Designing a minibinder against an archaeal SUF system NifU family protein

The target was a SUF system NifU family Fe-S cluster assembly protein from a Candidatus Woesearchaeota archaeon, or possibly one domain of it: MIDIYQEELFDHYKSPRNSGSLSNPTIKINDTNPLCGDEISVTVKLKEDTIKDIKFDSRGCAVSVASASKISEELKGKKIKDVLKLDEKFVLDLLGIPISPMRLKCALLSLRTLQKGISRYKNNEK

The starting design was a 93-residue minibinder: SAKLDTALAEIIFFLHITIAQTDGMKDKGEKERRKQRALRKIEKSLRKLSTSELRELREMVARELKEPGHEEEFLTMMRSVYAIIEKVIRERN

Co-folded model of the target and the binder:
């Protein structure tokens, strides 16, 4: 029923990586997508502006859940300045399936929420 | 059962992906054809289950249809899955 890319994505949906929340995060931020009802919470632990640990608590459609799972794995060990440069192409390439323009916001919710949290953190760093 | 929990999760995932790829399509005929193709793939998989497994899965689908928060397009497709399960059970009696 599912090809090799859909099997990997299904696994991220069924068994989301880095699910939950960190107890003492450097960054904590929540967001919603009111059009489809998706909700997300992100907690990040930083060390020297590098993502040491990250967790998503995501509720929503399979695209949103699987996207958060894949992003959490990919972004561990990244510098926050590099994460701010990532765009929709990065997320769509990670998902490996076409997504209609109407549903793109579902796919991007996790990345955009994380980027908001990073921007807020950098503004308050000083 | 773990087998049927996985089967339900696969159905939910596949319907969400189908909707994510077809939502907003201007060609209503092609949108409907893609949805029907997805339902036929699900039916093919369902036919591999025993009648006992289909009866259990039918009840799991019925419970999922009662869960809050599902979009109407998802509910419409999931009702079609329920009808397919019933059809396959009837064919075996």

The binder's first helix lay across the site. Its early turns met a helical patch around target F10, Y13 and K14, its middle passed target C61 and A62, and its end reached the target loop from I97 to R103. Two binder loops also approached target R103.

All structures and outcomes here were predicted computationally, and none was tested experimentally. Each trial mutated the best design so far, which I'll call the reference. Mutations always refer to the binder, and target residues are labelled as such.

1. E10K+M25L+E73Q changed a glutamate resting against target F10 and two residues with no consistent target contact. The variant was predicted to bind more strongly and became the reference. K10 kept target F10, reached target M1 and formed a salt bridge with target E7, while binder S45 also settled against target M1. L25 stayed off the interface and Q73 only grazed target R103. Placing a positive charge beside an acidic residue was the likeliest benefit, although it was not tested alone.

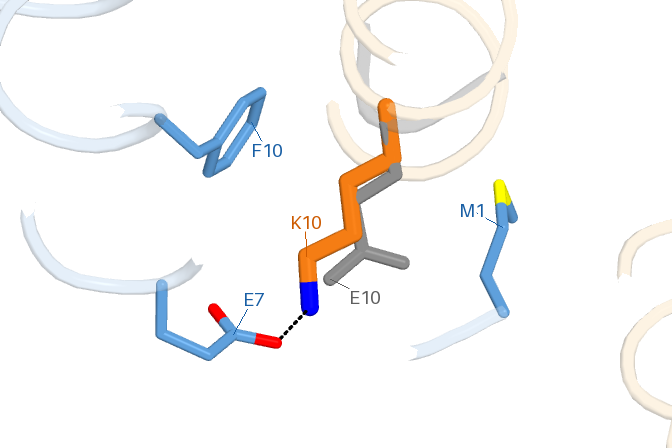
E10K with target M1, E7 and F10, showing the old side chain in gray, the new one in orange and target residues in blue. In every panel, a dashed line is a polar contact in that particular model; some don't hold up in repeat predictions, and the text doesn't count them.

2. F13I+D23Y replaced a ring nestled among target L9, F10, Y13 and A62, and a loop aspartate that contacted target S100 and M102 and paired with target R103. In a word, the prediction was worse, and by a lot. The binder could not be placed reliably, leaving no new contacts to interpret. Losing either the aromatic packing or the salt bridge could have been responsible.

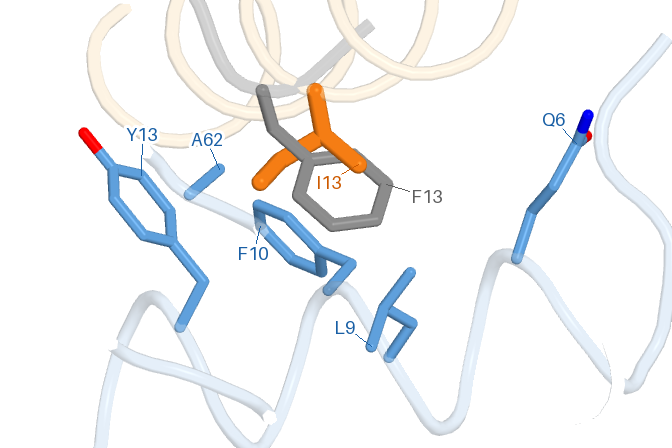
F13I with target Q6, L9, F10, Y13 and A62.

3. G24A+S45G altered a loop glycine that brushed target M102 and a helix 2 serine that lay against target M1 and hydrogen-bonded to its backbone. The modelled complex was much less tight than the reference. G45 hardly reached target M1, A24 skimmed target S100 and P101, and binder D23 lost its backbone hydrogen bond to target S100. Removing the hydroxyl and restricting the loop may have loosened two separate attachments.

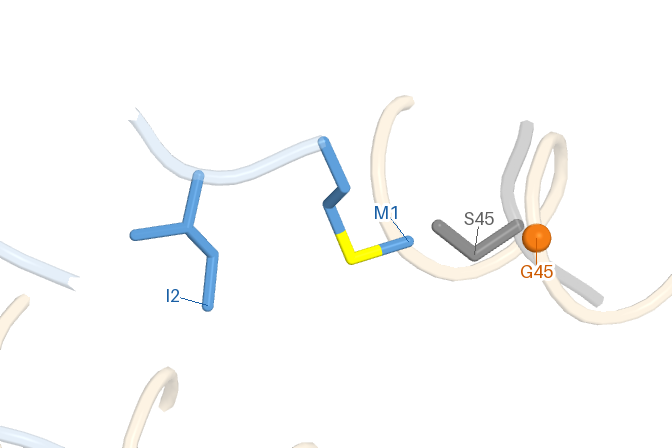
S45G with target M1 and I2.

4. D23V+Q73D changed the aspartate that touched target M102 and paired with target R103, plus a glutamine at the fringe of that arginine. This variant was expected to bind far less strongly. V23 retained the backbone hydrogen bond to target S100 and still lay against target R103, but the salt bridge and target M102 contact disappeared. Binder A20 also lost a hydrogen bond to target S100. D73 found no lasting partner, suggesting that an acid there could not substitute for one at 23.

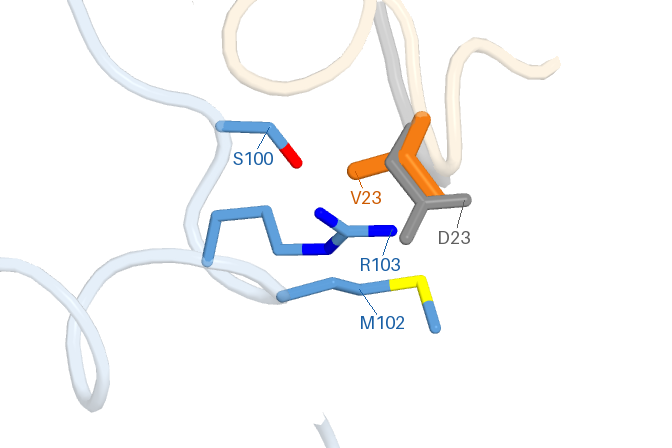
D23V with target S100, M102 and R103.

5. I12W+F14N+E71Q replaced two residues in slight contact with target Y13 and M1, respectively, and a loop glutamate salt-bridged to target R103. I'd sum up the computed result as much worse. No dependable binding arrangement emerged. Neutralizing E71 was one plausible cause, but could not be separated from adding bulk at 12 or a poor helix former at 14.

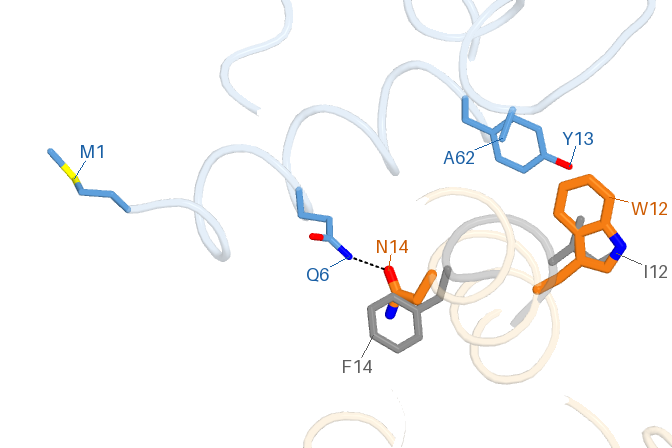
F14N and I12W with target M1, Q6, Y13 and A62.

6. F13M+I19E+D23Y changed the ring beside target F10 and Y13, an isoleucine just reaching target R103, and the aspartate paired with that arginine. The complex was predicted to be far weaker than the reference, and its geometry was uncertain. Flexible methionine may have been a poor substitute for a flat ring, but this trial shared D23Y with trial 2, so neither isolated position 13.

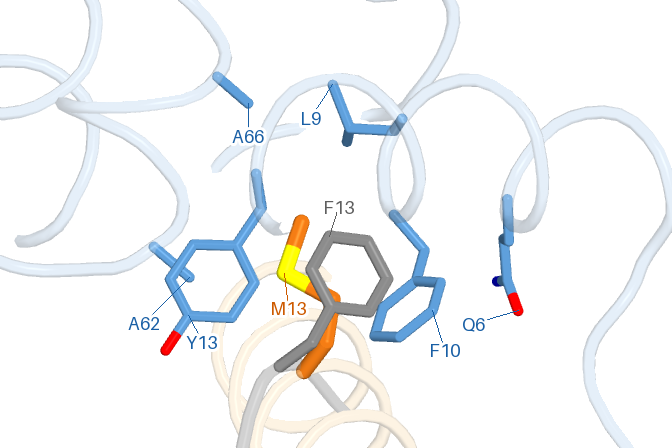
F13M with target residues including L9, F10, Y13 and A62.

7. F14I+E71N swapped a phenylalanine that grazed target M1 and the glutamate paired with target R103. The variant was predicted to bind less strongly. I14 packed against target M1 and I2, whereas N71 kept only a marginal contact with target R103. The lost salt bridge probably outweighed the added packing.

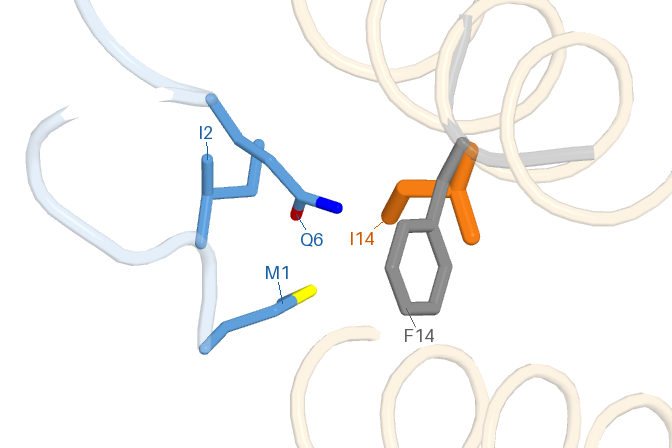
F14I with target M1, I2 and Q6.

8. I11Y+A20T changed an isoleucine against target M1 and an alanine that touched target R103 while its backbone hydrogen-bonded twice to target S100. The short verdict from the prediction was much worse. Y11 still met target M1, and T20 kept alanine's contacts while adding target V63 and I99, but binder T6 left target F10. A branched side chain so close to the target may have nudged the helix out of position.

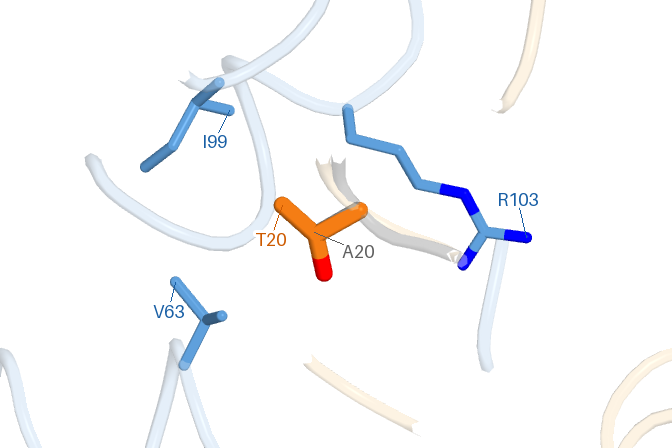
A20T with target V63, I99 and R103.

9. I11M+F13I replaced the isoleucine on target M1 and the ring among target L9, F10, Y13 and A62. The computed complex bound much less tightly than the reference. I13 reached the same neighbours, M11 only brushed target I2 and I4, and binder I12 gained packing against target Y13. Those contacts did not readily explain so large a drop. Perhaps isoleucine touched the same surfaces without filling the space as the ring had.

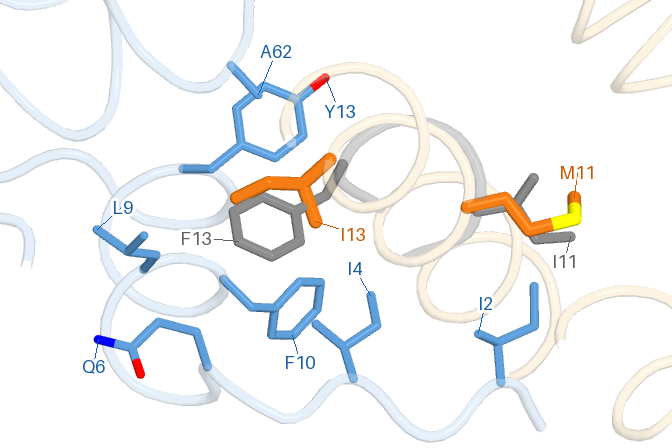
F13I and I11M with target residues including I2, I4, L9, F10, Y13 and A62.

10. F13V+I17L+I19T altered that same ring, an isoleucine against target I97 and another at the edge of target R103. Binding was expected to be far weaker, and the binder had no trustworthy placement. Shrinking position 13 fitted the pattern of earlier losses, although either accompanying mutation could have contributed.

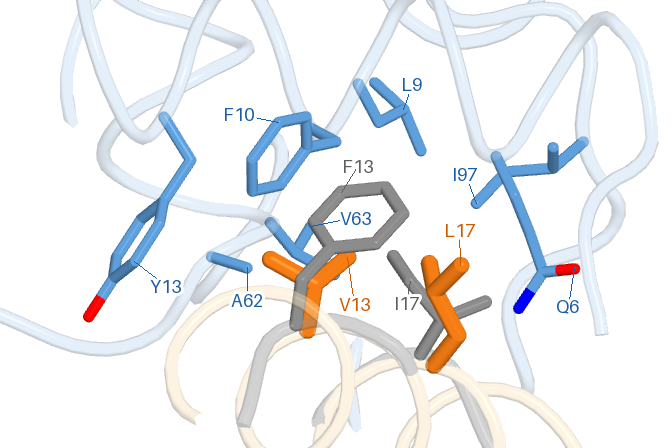
F13V and I17L with target residues including F10, Y13, A62, V63 and I97.

11. T6D+K10Q+F14V changed a threonine on target F10, the lysine paired with target E7 and the phenylalanine skimming target M1. In a word, the predicted effect was neutral, so the reference stayed. D6 touched target M1 and formed a salt bridge with target K14. Q10 packed against target M1, I2 and F10 and hydrogen-bonded to the target I2 backbone, while V14 grazed target I2 and I4. The new polar contacts may have offset the lost lysine salt bridge.

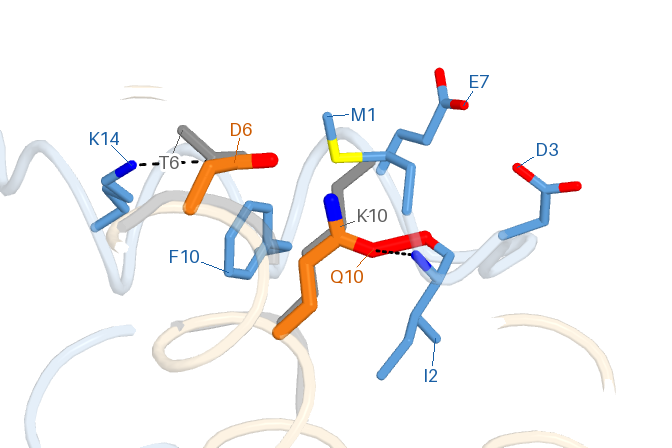
K10Q and T6D with target M1, I2, D3, E7, F10 and K14.

12. Q21W+E71K replaced a glutamine that lay against target P98 and hydrogen-bonded to its backbone, along with the glutamate paired with target R103. The modelled complex was much weaker than the reference, with no reliable orientation. Lysine could have repelled the arginine, and bulky tryptophan was unlikely to reproduce glutamine's hydrogen bond.

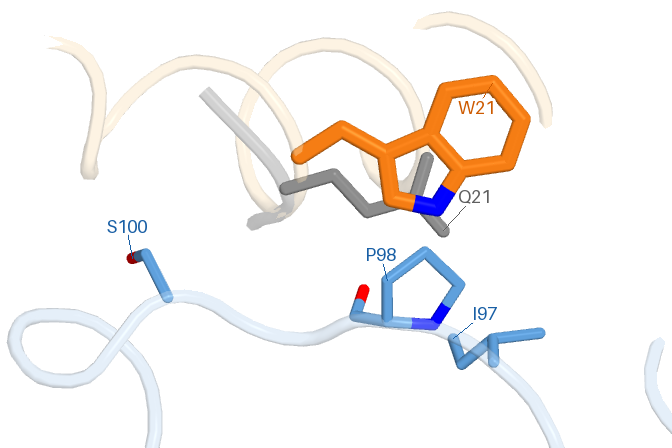
Q21W with target I97, P98 and S100.

13. K10Q+Q21L changed the partners of target E7 and P98. The variant was predicted to bind far less strongly. Q10 made the same contacts as in trial 11, and L21 touched target P98 without a hydrogen bond. Binder I11 and S45 gained target I2, while binder T6 lost target F10. Since K10Q had been tolerated in other company, suspicion fell on leucine's inability to bond to the target backbone.

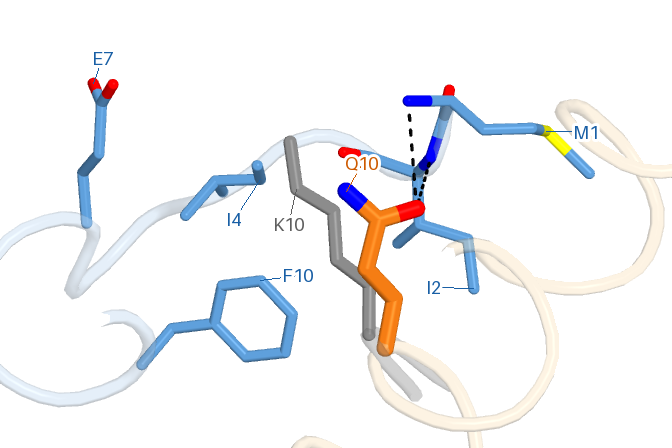
K10Q with target M1, I2, I4, E7 and F10.

14. T6W+H16L replaced the threonine on target F10 and a histidine that rested on target C61 and A62, hydrogen-bonding to the latter's backbone. I'd call the computed outcome much worse. W6 covered target F10 and K14, but L16 kept only packing with target A62. Binder K10 and S45 gained hydrogen bonds to the backbones of target I2 and D3, respectively, and S45 shifted its packing from target M1 to I2. These gains may have been too little to replace histidine's polar attachment.

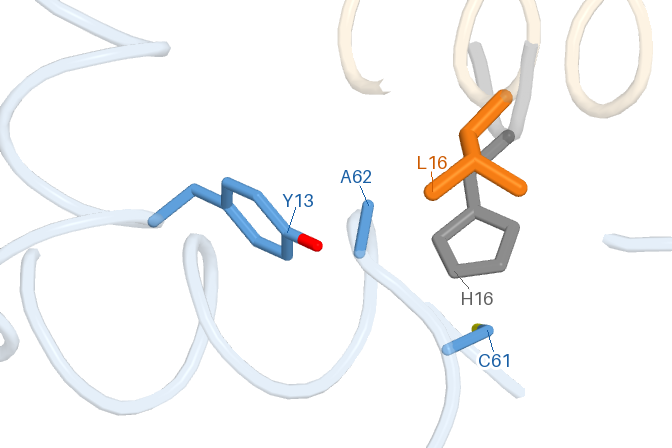
H16L with target Y13, C61 and A62.

15. A9Y+K10W+Q21I changed an alanine on target F10, the lysine paired with target E7 and the glutamine bonded to target P98. The complex was expected to bind less tightly than the reference. Y9 spread across target F10, Y13 and K14, W10 touched only target F10, and I21 merely rested on target P98. Broader packing at 9 perhaps recovered part of the cost of losing a salt bridge and a hydrogen bond.

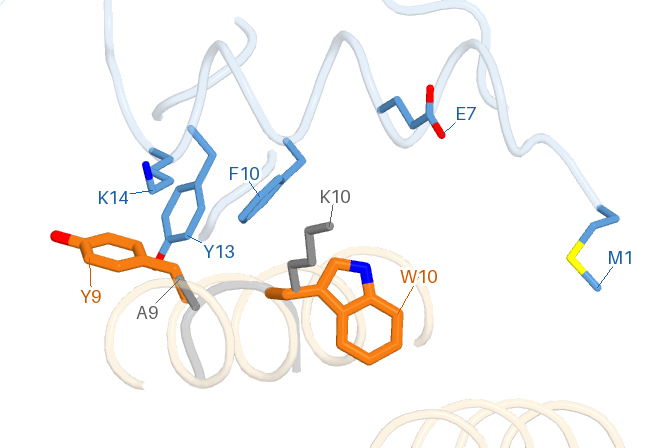
K10W and A9Y with target M1, E7, F10, Y13 and K14.

16. I11V+A20L altered the isoleucine on target M1 and the alanine beside target S100 and R103. Predicted binding was far weaker. V11 had no persistent contact. L20 kept its backbone hydrogen bonds and met target V63, R103 and C106, but binder D23 lost target M102. As with threonine, extra volume at 20 may have disturbed the surrounding fit.

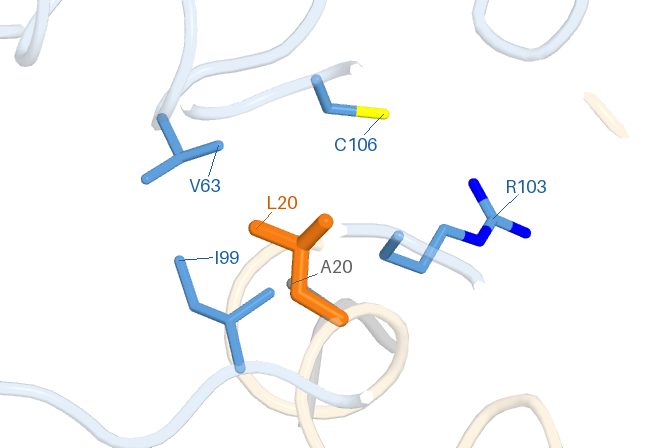
A20L with target V63, I99, R103 and C106.

17. A9V+A20L replaced the alanines against target F10 and R103. Put briefly, the prediction was much worse. V9 reached target F10, Y13 and K14, and L20 met target V63 and I99. Elsewhere, binder T6 lost target F10, binder I17 lost target I97, and binder S45 moved from target M1 to I2. Every enlargement at 20 had now coincided with contacts lost elsewhere, which suggested crowding.

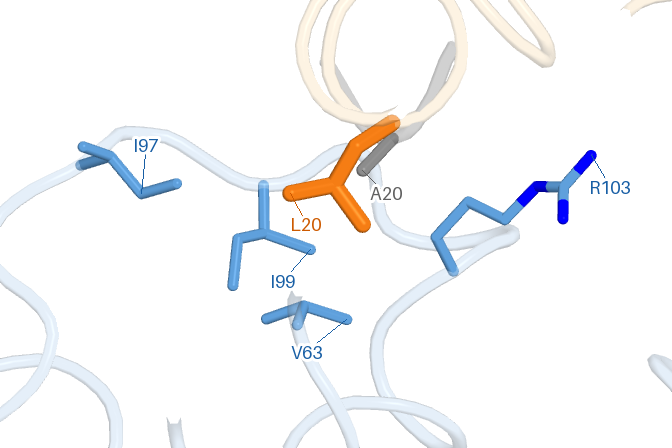
A20L with target V63, I97, I99 and R103.

18. A9L+F14V changed the alanine on target F10 and the phenylalanine that grazed target M1. The modelled complex bound more tightly, and this variant became the reference. Binder L9 spanned target F10 and Y13, V14 packed against target M1, and binder F13 gained target I2. Leucine probably covered more of the aromatic patch while valine accommodated the target's N-terminus, though their contributions were not separated.

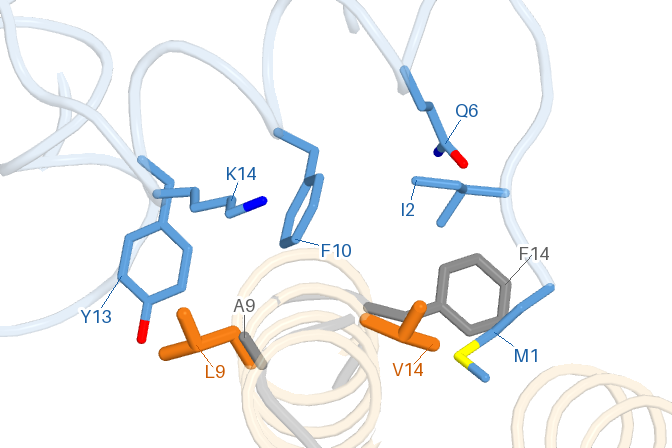
A9L and F14V with target M1, I2, Q6, F10, Y13 and K14.

The best design carried A9L+E10K+F14V+M25L+E73Q. It had a confidently modelled interface and was predicted to bind far better than the start. Its sequence was: SAKLDTALLKIIFVLHITIAQTDGLKDKGEKERRKQRALRKIEKSLRKLSTSELRELREMVARELKEPGHEEQFLTMMRSVYAIIEKVIRERN

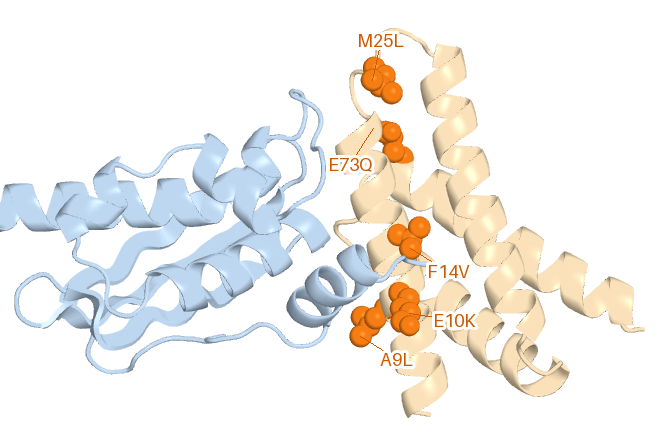
The whole final complex, with the target in pale blue, the binder in pale orange and side chains that differ from the start as orange spheres.

For this target, the predictions favored a helix with hydrophobic packing held in place by specific polar contacts, though mutations always came in groups, so individual preferences remain inferences. Binder F13 and L9 covered target F10 and Y13, binder I17 met target I97, and binder I11, V14 and I42 gathered around target M1. Binder H16, Q21 and S45 hydrogen-bonded to the target backbone at A62, P98 and M1, respectively. Charges were complementary, with binder D23 and E71 at target R103 and binder K10 at target E7, although glutamine at 10 was tolerated in one combination.

The predictions also favored keeping binder position 20 as small as alanine, with its backbone bonded to target S100. They argued against replacing the ring at 13 with an aliphatic side chain, removing either acid beside target R103, or trading the hydrogen bonds at 16 and 21 for hydrophobic bulk. The most promising place for added bulk was binder position 9, over the target's aromatic patch.